Working through a nanobody interface on PqqD, one edit at a time

The target is PqqD from Pseudomonadota, a small protein that takes part in making the redox cofactor PQQ. The binder is a nanobody of 119 residues, numbered sequentially along the chain. The structures and the binding outcomes here are all computed; plausible as they are, none has been measured.

Target sequence: MQIRSVTISPDALFQEISGEGVILDLASSSYFGLDGVGVRLWQLLQSDSNLEAACQQLINEYEVDLEQLREDILTLVGQLSEAGLVIVE
Starting nanobody sequence: QVQLVESGGGLVQAGGSLRLSCAASGITDSNYYIGWYRQAPGKERELVAGISRRGWLTYYADSVKGRFTISRDNAKNTVYLQMNSLKPEDTAVYYCAAGEFYRGIPDYWGQGTQVTVSS

Co-folded model of the target and the binder:
Amino acid sequence: MQIRSVTISPDALFQEISGEGVILDLASSSYFGLDGVGVRLWQLLQSDSNLEAACQQLINEYEVDLEQLREDILTLVGQLSEAGLVIVE
Amino acid sequence: QVQLVESGGGLVQAGGSLRLSCAASGITDSNYYIGWYRQAPGKERELVAGISRRGWLTYYADSVKGRFTISRDNAKNTVYLQMNSLKPEDTAVYYCAAGEFYRGIPDYWGQGTQVTVSS
Repeated sequence: MQIRSVTISPDALFQEISGEGVILDLASSSYFGLDGVGVRLWQLLQSDSNLEAACQQLINEYEVDLEQLREDILTLVGQLSEAGLVIVE
Repeated sequence: QVQLVESGGGLVQAGGSLRLSCAASGITDSNYYIGWYRQAPGKERELVAGISRRGWLTYYADSVKGRFTISRDNAKNTVYLQMNSLKPEDTAVYYCAAGEFYRGIPDYWGQGTQVTVSS
């Protein structure tokens, strides 16, 4: 099934510090960090849960192979979902 | 042939710092985490910190947040654990491990490196 929507968990508190992202998950009391593309992905998802739109925007911002970037983004979304930080639909 | 080789352990006084290294080779799967686990005598092994393959997502146990920093150098295929403000309760064998995200049992383990923090 293709992921259409990625919604940030209401328990995930995000703050960007010096270009790095810090997430406190209130549900698990776990501390996570985001860096690089991960910070940009999170910021895009904060304003629009449409994953395809976020992927297209990231492709425009970074000079990388389209298929490799999309695969890496899907991997990251899966990791965020397993951590309970996002809800995928 | 995934191989994980830890280094950098040793004896340090409380308040001091150590940097552990994990040289990783043979990891080809796109969905792997490298994690640092520790096991004190008589205790269960616990996940301390983890980092995703690309380094975009990291995890820290509550007991070490703000004191430990995990990072990676993709050119050297090496993951580091910078341990600052060390306390005697950080004394343990530290293992580098690779597997799925932090909720699973890692598929591969290093040999472990001893960290001893004296008061």

How does the starting design sit? Its CDR2 lies along a target strand: W56, T58 and Y60 pair backbone to backbone with the target's D35, G33 and Y31. W56 also rests on the target's V37, D72 and L76, L57 fills a greasy patch around F32, L34, L76 and L80, and Y59 covers S30 and F32. Two arginines, R53 and R54, form salt bridges with the target's D72. From CDR1, N31 and Y33 reach the target's helix at T75 and Q79. From CDR3, F101 and R103 meet E82, Y102 meets F32 and A83, and E100 sits near E82 with the same negative charge. This is the first parent sequence. Each round edits the current parent, and an edited design replaces it only if it ranks better.

What happens with S30A + Y59K, one edit in CDR1 and one in CDR2? The pair ranks worse in the predictions, so the parent sequence stays. The binder's S30 has only a slight contact with E71 and T75, while Y59 lies on the target's S30 and F32. Lysine has no aromatic ring to cover F32, which may explain the loss, but the edits are not separated and the model gives no reliable placement for either new residue.

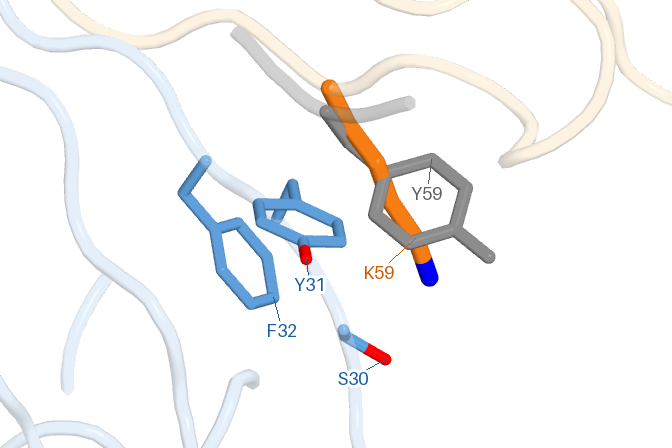
Close-up of Y59K, with the old side chain in gray, the new one in orange and the target's S30, Y31 and F32 in blue. Each close-up shows one of several predicted models, with close polar atoms joined by dashes; the text follows the consensus of the predictions, so the two can differ.

What does S30R + W56Y do, a long positive side chain in CDR1 and a smaller aromatic ring in CDR2? It is a far poorer predicted binder, and the parent is kept. W56 covers V37, D72 and L76 on the target; tyrosine is smaller and more polar, so it probably covers them less well. The variant's own contacts cannot be read with confidence, and this round alone cannot divide the blame.

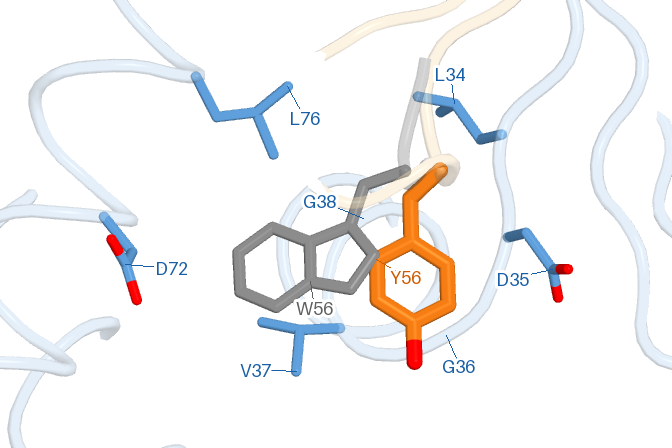
Close-up of W56Y, the variant laid onto the earlier design's pose, with the target's L34, D35, G36, V37, G38, D72 and L76.

Does L57I + F101L, which swaps one nonpolar side chain for another in CDR2 and again in CDR3, keep the binding? No: it is predicted to diminish binding by a large margin, and the parent stands. L57 touches F32, L34, L76, Q79 and L80, while F101 lies against E82. Greasiness is largely kept at 57, so the shape of the side chain may matter there, and at 101 an aromatic ring is lost. Which edit does the harm is unresolved, and the new pose is uncertain.

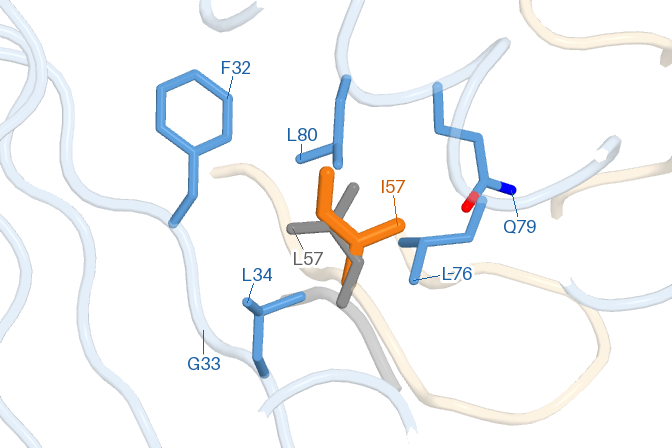
Close-up of L57I, with the target's F32, G33, L34, L76, Q79 and L80.

What does S52N, a single edit in CDR2, change? It ranks better in the predictions and becomes the parent sequence. S52 makes only a marginal contact with the target's Q79; N52 hydrogen-bonds to it. Asparagine's longer, polar side chain probably suits a polar partner such as glutamine, and since the edit is made alone, the predicted gain belongs to it.

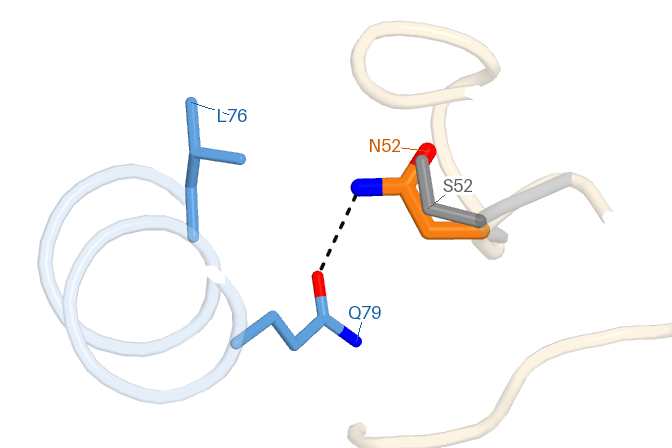
Close-up of S52N, with the target's L76 and Q79.

With N52 in place, how does W56Y + Y102F fare, one edit in CDR2 and one in CDR3? It is expected to hurt binding badly, so the parent remains. W56 holds its backbone pairing with D35 and its contacts with V37, D72 and L76, and Y102 lies on F32 and A83. The smaller ring at 56 is a likely cause, though the phenylalanine at 102 could contribute, and no dependable pose shows what either new residue touches.

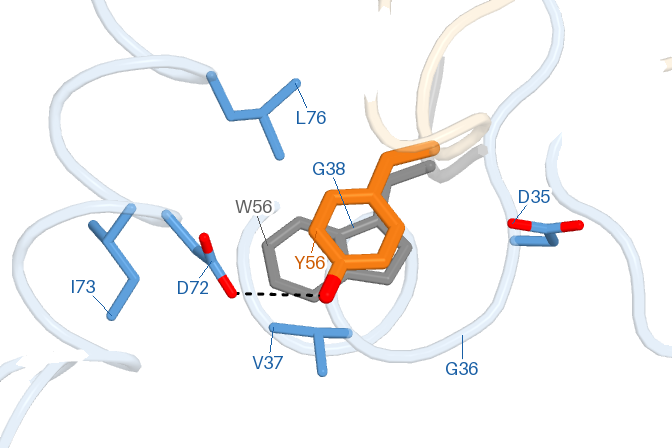
Close-up of W56Y, with the target's D35, G36, V37, G38, D72, I73 and L76.

What if W56Y is made alone? It still ranks far worse in the predictions, and the parent is unchanged. Here nothing else can be blamed: replacing this tryptophan is enough for a large predicted loss. The old contacts are with D35, V37, D72 and L76, and the likeliest reason is that tyrosine offers less nonpolar surface to them. The new contacts remain unclear.

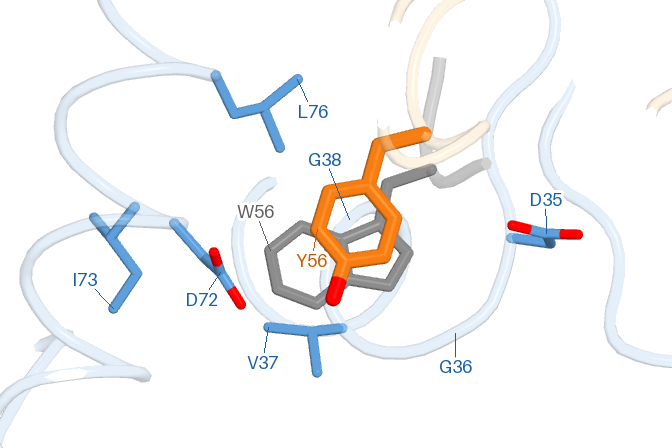
Close-up of W56Y as a single edit, with the target's D35, G36, V37, G38, D72, I73 and L76.

How about N31T + Y33I, two edits in CDR1 facing the target's helix? Together they are predicted to boost binding, and both are carried into the parent sequence. N31 touches T75 and hydrogen-bonds to Q79; T31 keeps the T75 contact and bonds to Q79 through its own backbone. Y33 has no lasting contact in this parent, whereas I33 rests on Q79. A compact nonpolar side chain may fit better there, but the two edits share the credit.

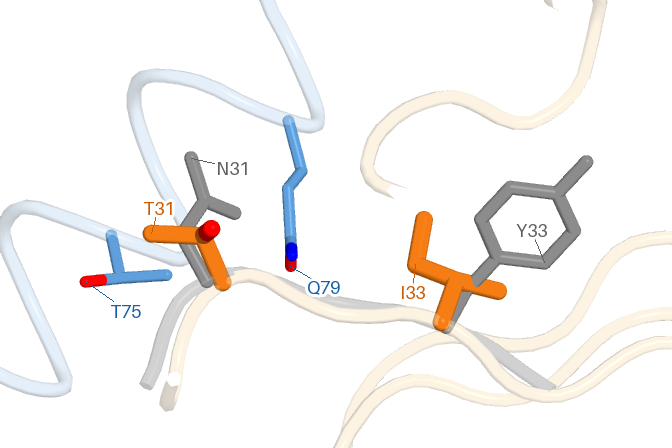
Close-up of N31T and Y33I, with the target's T75 and Q79.

Can Y32D + W56Y, in CDR1 and CDR2, improve on that? It is a far poorer predicted binder, and the parent holds. Y32 has no lasting contact with the target, so there is little at that position to explain the result. W56 has its full set, with D35, V37, D72 and L76, and its replacement by a smaller ring is the more likely cause. The modelled pose is too uncertain to say more.

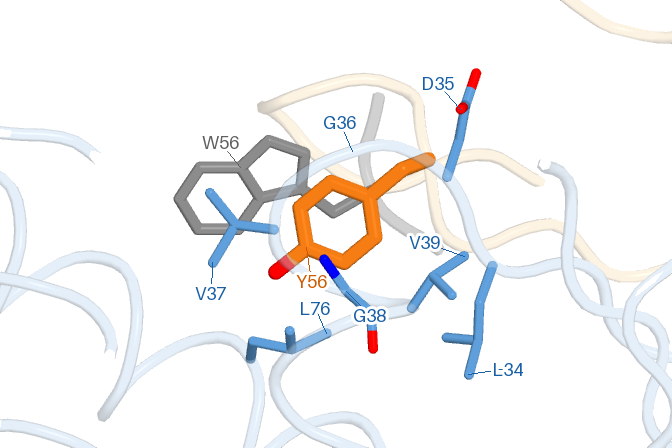
Close-up of W56Y, the variant laid onto the earlier design's pose, with the target's L34, D35, G36, V37, G38, V39 and L76.

Would W56Y + E100N, which also removes a negative charge from CDR3, do any better? It ranks far worse in the predictions, leaving the parent as it is. In the current parent E100 makes no steady contact, so neutralizing it removes no visible clash. Trading W56 for a smaller side chain again fits the loss, though the pair does not isolate it and the new contacts cannot be trusted.

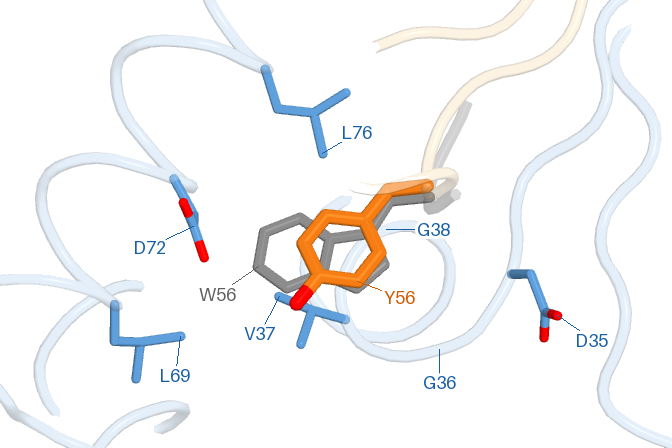
Close-up of W56Y, with the target's D35, G36, V37, G38, L69, D72 and L76.

And W56Y by itself, now that T31 and I33 are present? It is expected to hurt binding badly, and the parent stays. This time the pose is clear: Y56 keeps the backbone pairing with D35 and still touches V37 and D72, but no longer reaches L76. That fits the idea that the smaller ring leaves nonpolar surface uncovered, even when the backbone stays in place.

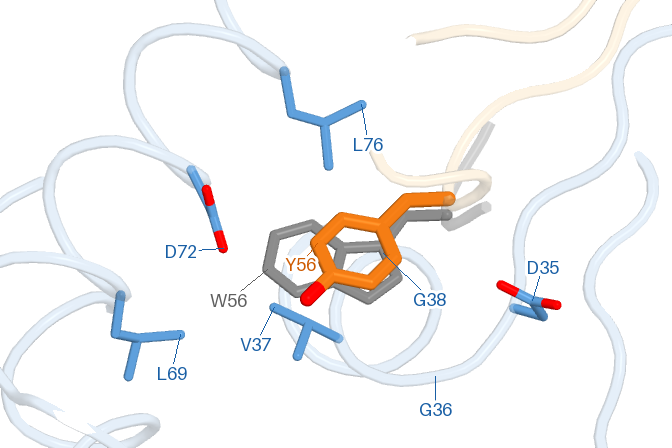
Close-up of W56Y as a single edit, with the target's D35, G36, V37, G38, L69, D72 and L76.

What follows from L57V + Y59M, two neighboring CDR2 edits? Binding is predicted to diminish greatly, so the parent is retained. L57 touches F32, L76, Q79 and L80; valine is shorter and may fill that patch less well. Y59 lies on the target's S30 and F32, and methionine is nonpolar but lacks the ring. Either change could matter, and the variant's pose is not reliable enough to choose.

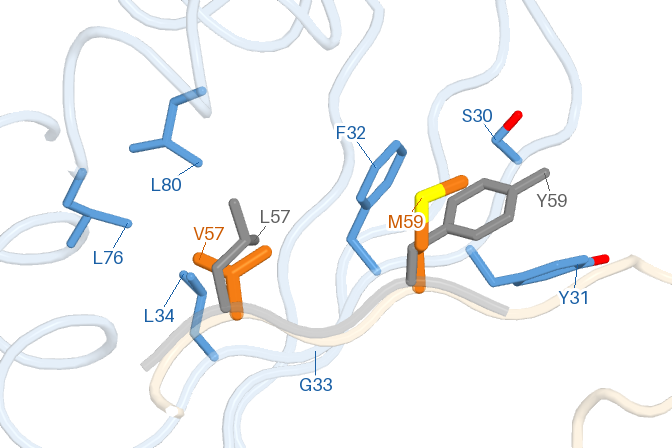
Close-up of L57V and Y59M, the variant laid onto the earlier design's pose, with the target's S30, Y31, F32, G33, L34, L76 and L80.

Does T31V + L57K, in CDR1 and CDR2, hold up? It is a far poorer predicted binder, and the parent goes on unchanged. T31 touches T75 and bonds to Q79 through its backbone; L57 sits among F32, L76, Q79 and L80. A charged lysine is poorly suited to a mostly greasy patch, which is a reasonable explanation, but the valine at 31 is untested on its own and neither new contact is settled.

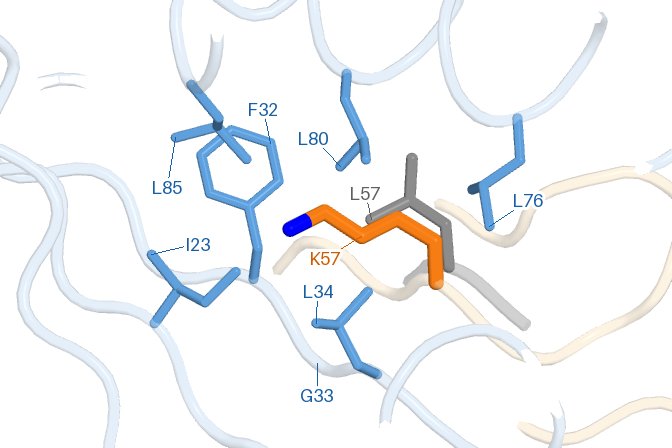
Close-up of L57K, the variant laid onto the earlier design's pose, with the target's I23, F32, G33, L34, L76, L80 and L85.

What about I33P + Y59N? It ranks far worse in the predictions, and the parent is kept. I33 loses its contact with Q79 when it becomes proline, and T31's backbone hydrogen bond to Q79 disappears as well. Y59 leaves the target's S30 and F32, while N59 makes only a marginal contact with Y31. Proline's rigid ring may disturb CDR1, and asparagine is small and polar where an aromatic ring sat; the shares are unknown.

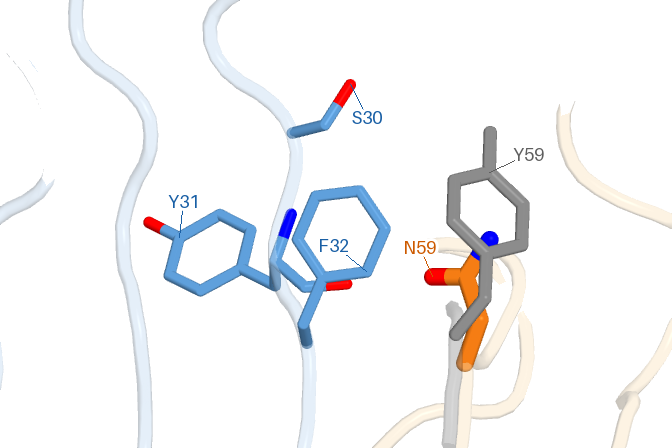
Close-up of Y59N, with the target's S30, Y31 and F32.

Can a flexible nonpolar side chain stand in for the tryptophan, as in W56M + F101V? The pair is predicted to diminish binding by a wide margin, so the parent remains. W56 covers V37, D72 and L76, and F101 lies on E82. Both edits remove an aromatic ring, and methionine, though greasy, is smaller than tryptophan. That is a plausible reason, not an isolated one, and the new pose is uncertain.

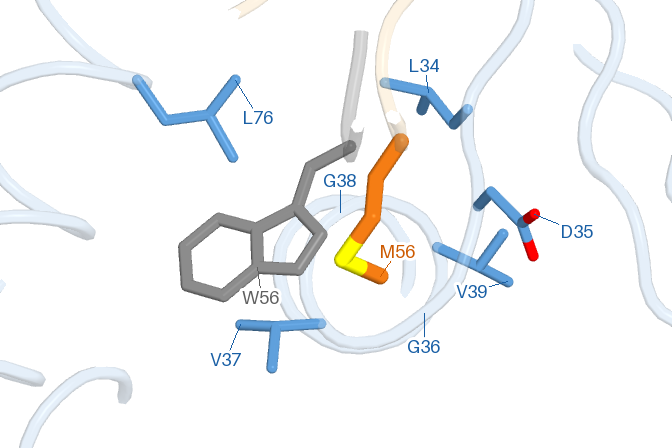
Close-up of W56M, the variant laid onto the earlier design's pose, with the target's L34, D35, G36, V37, G38, V39 and L76.

What does N52S + R54E do, undoing one CDR2 edit and reversing a charge nearby? It ranks worse in the predictions, and the parent stands. S52 falls back to a marginal contact with Q79 in place of N52's hydrogen bond. R54 has a salt bridge with D72, whereas E54 puts a second negative charge near it. Repulsion and the lost hydrogen bond both point toward weaker predicted binding.

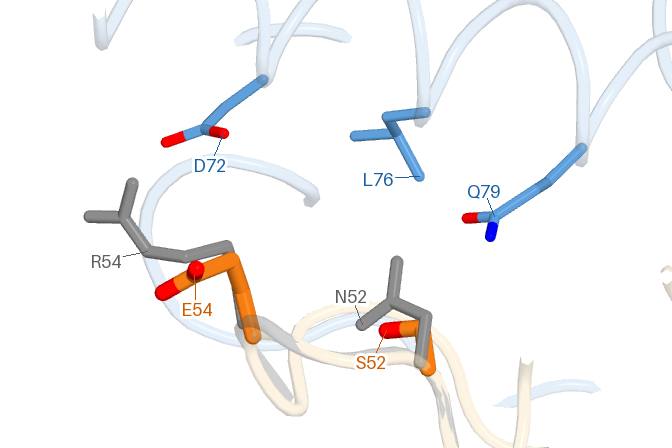
Close-up of R54E and N52S, with the target's D72, L76 and Q79.

And N52S + W56Y? Expect it to hurt binding badly, according to the model; the parent is unchanged. N52 gives up the side chain that hydrogen-bonds to Q79, and W56 gives up the large ring over V37, D72 and L76. W56Y alone already brings a large predicted loss, so it could account for most of this one, though the pose does not show the new contacts dependably.

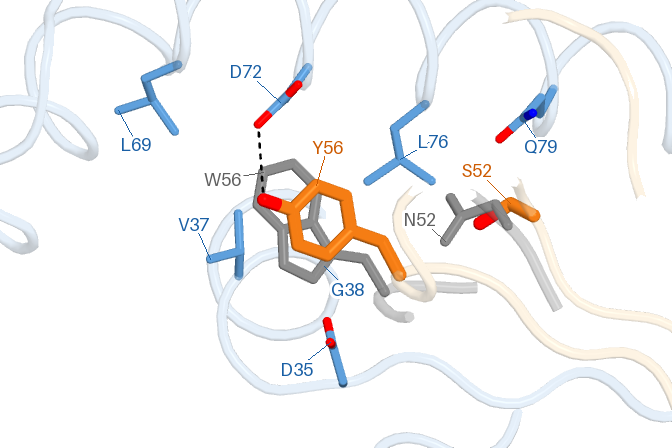
Close-up of W56Y and N52S, with the target's D35, V37, G38, L69, D72, L76 and Q79.

How does S30R + R53Y fare, adding an arginine in CDR1 and removing one from CDR2? It is a better predicted binder and becomes the parent sequence. S30 only grazes T75; R30 rests on Q68 and forms a salt bridge with D72. At 53, neither the arginine nor the tyrosine has a steady contact. The new charge pairing is the likely source of the gain, but R53Y comes with it and cannot be ruled out.

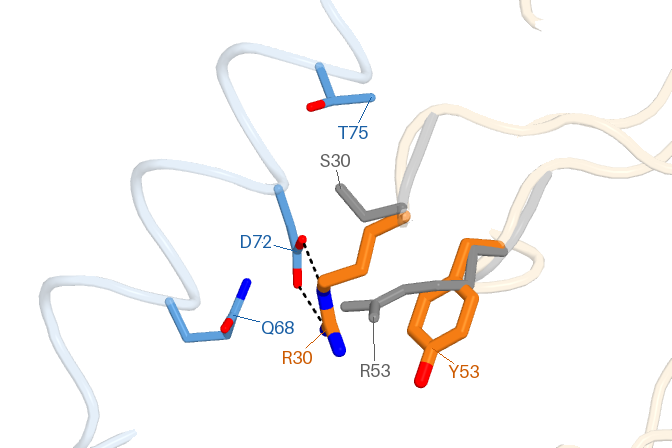
Close-up of S30R and R53Y, with the target's Q68, D72 and T75.

That round gives the best design overall. It carries S30R, N31T, Y33I, S52N and R53Y, and is predicted to bind far better than the starting design.

Final nanobody sequence: QVQLVESGGGLVQAGGSLRLSCAASGITDRTYIIGWYRQAPGKERELVAGINYRGWLTYYADSVKGRFTISRDNAKNTVYLQMNSLKPEDTAVYYCAAGEFYRGIPDYWGQGTQVTVSS

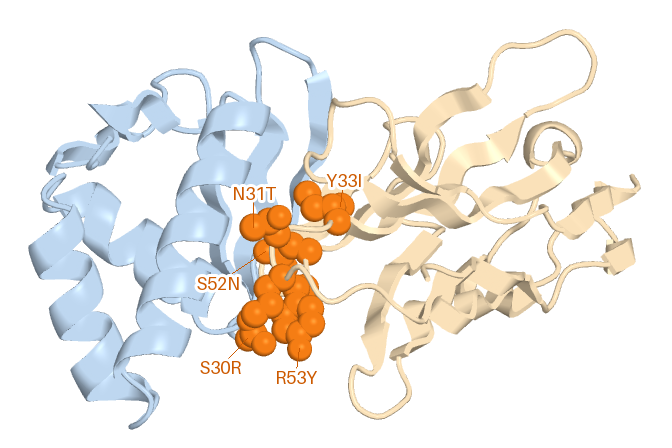
The whole final complex, with the target in pale blue, the binder in pale orange and the side chains that differ from the start as orange spheres.

What, then, does this target want from a binder? The predictions favor a CDR2 that pairs with the target strand through the backbones of W56, T58 and Y60. Position 56 carries the clearest lesson: it wants tryptophan's large nonpolar ring over V37, D72 and L76, and tyrosine alone costs a great deal. Position 57 appears to want leucine against F32, L76 and L80; isoleucine, valine and lysine all accompany large losses, though never alone. Position 59 seems to favor tyrosine over F32, with the same doubt. Near Q79, asparagine at 52 helps on its own, while T31 and I33 help as a pair. Around the negative D72, positive charge is favored: R54 and R30 both form salt bridges there, and a glutamate at 54 is best avoided. In CDR3, F101 lies on E82, but its replacements were only tried alongside other edits, so its own worth remains open.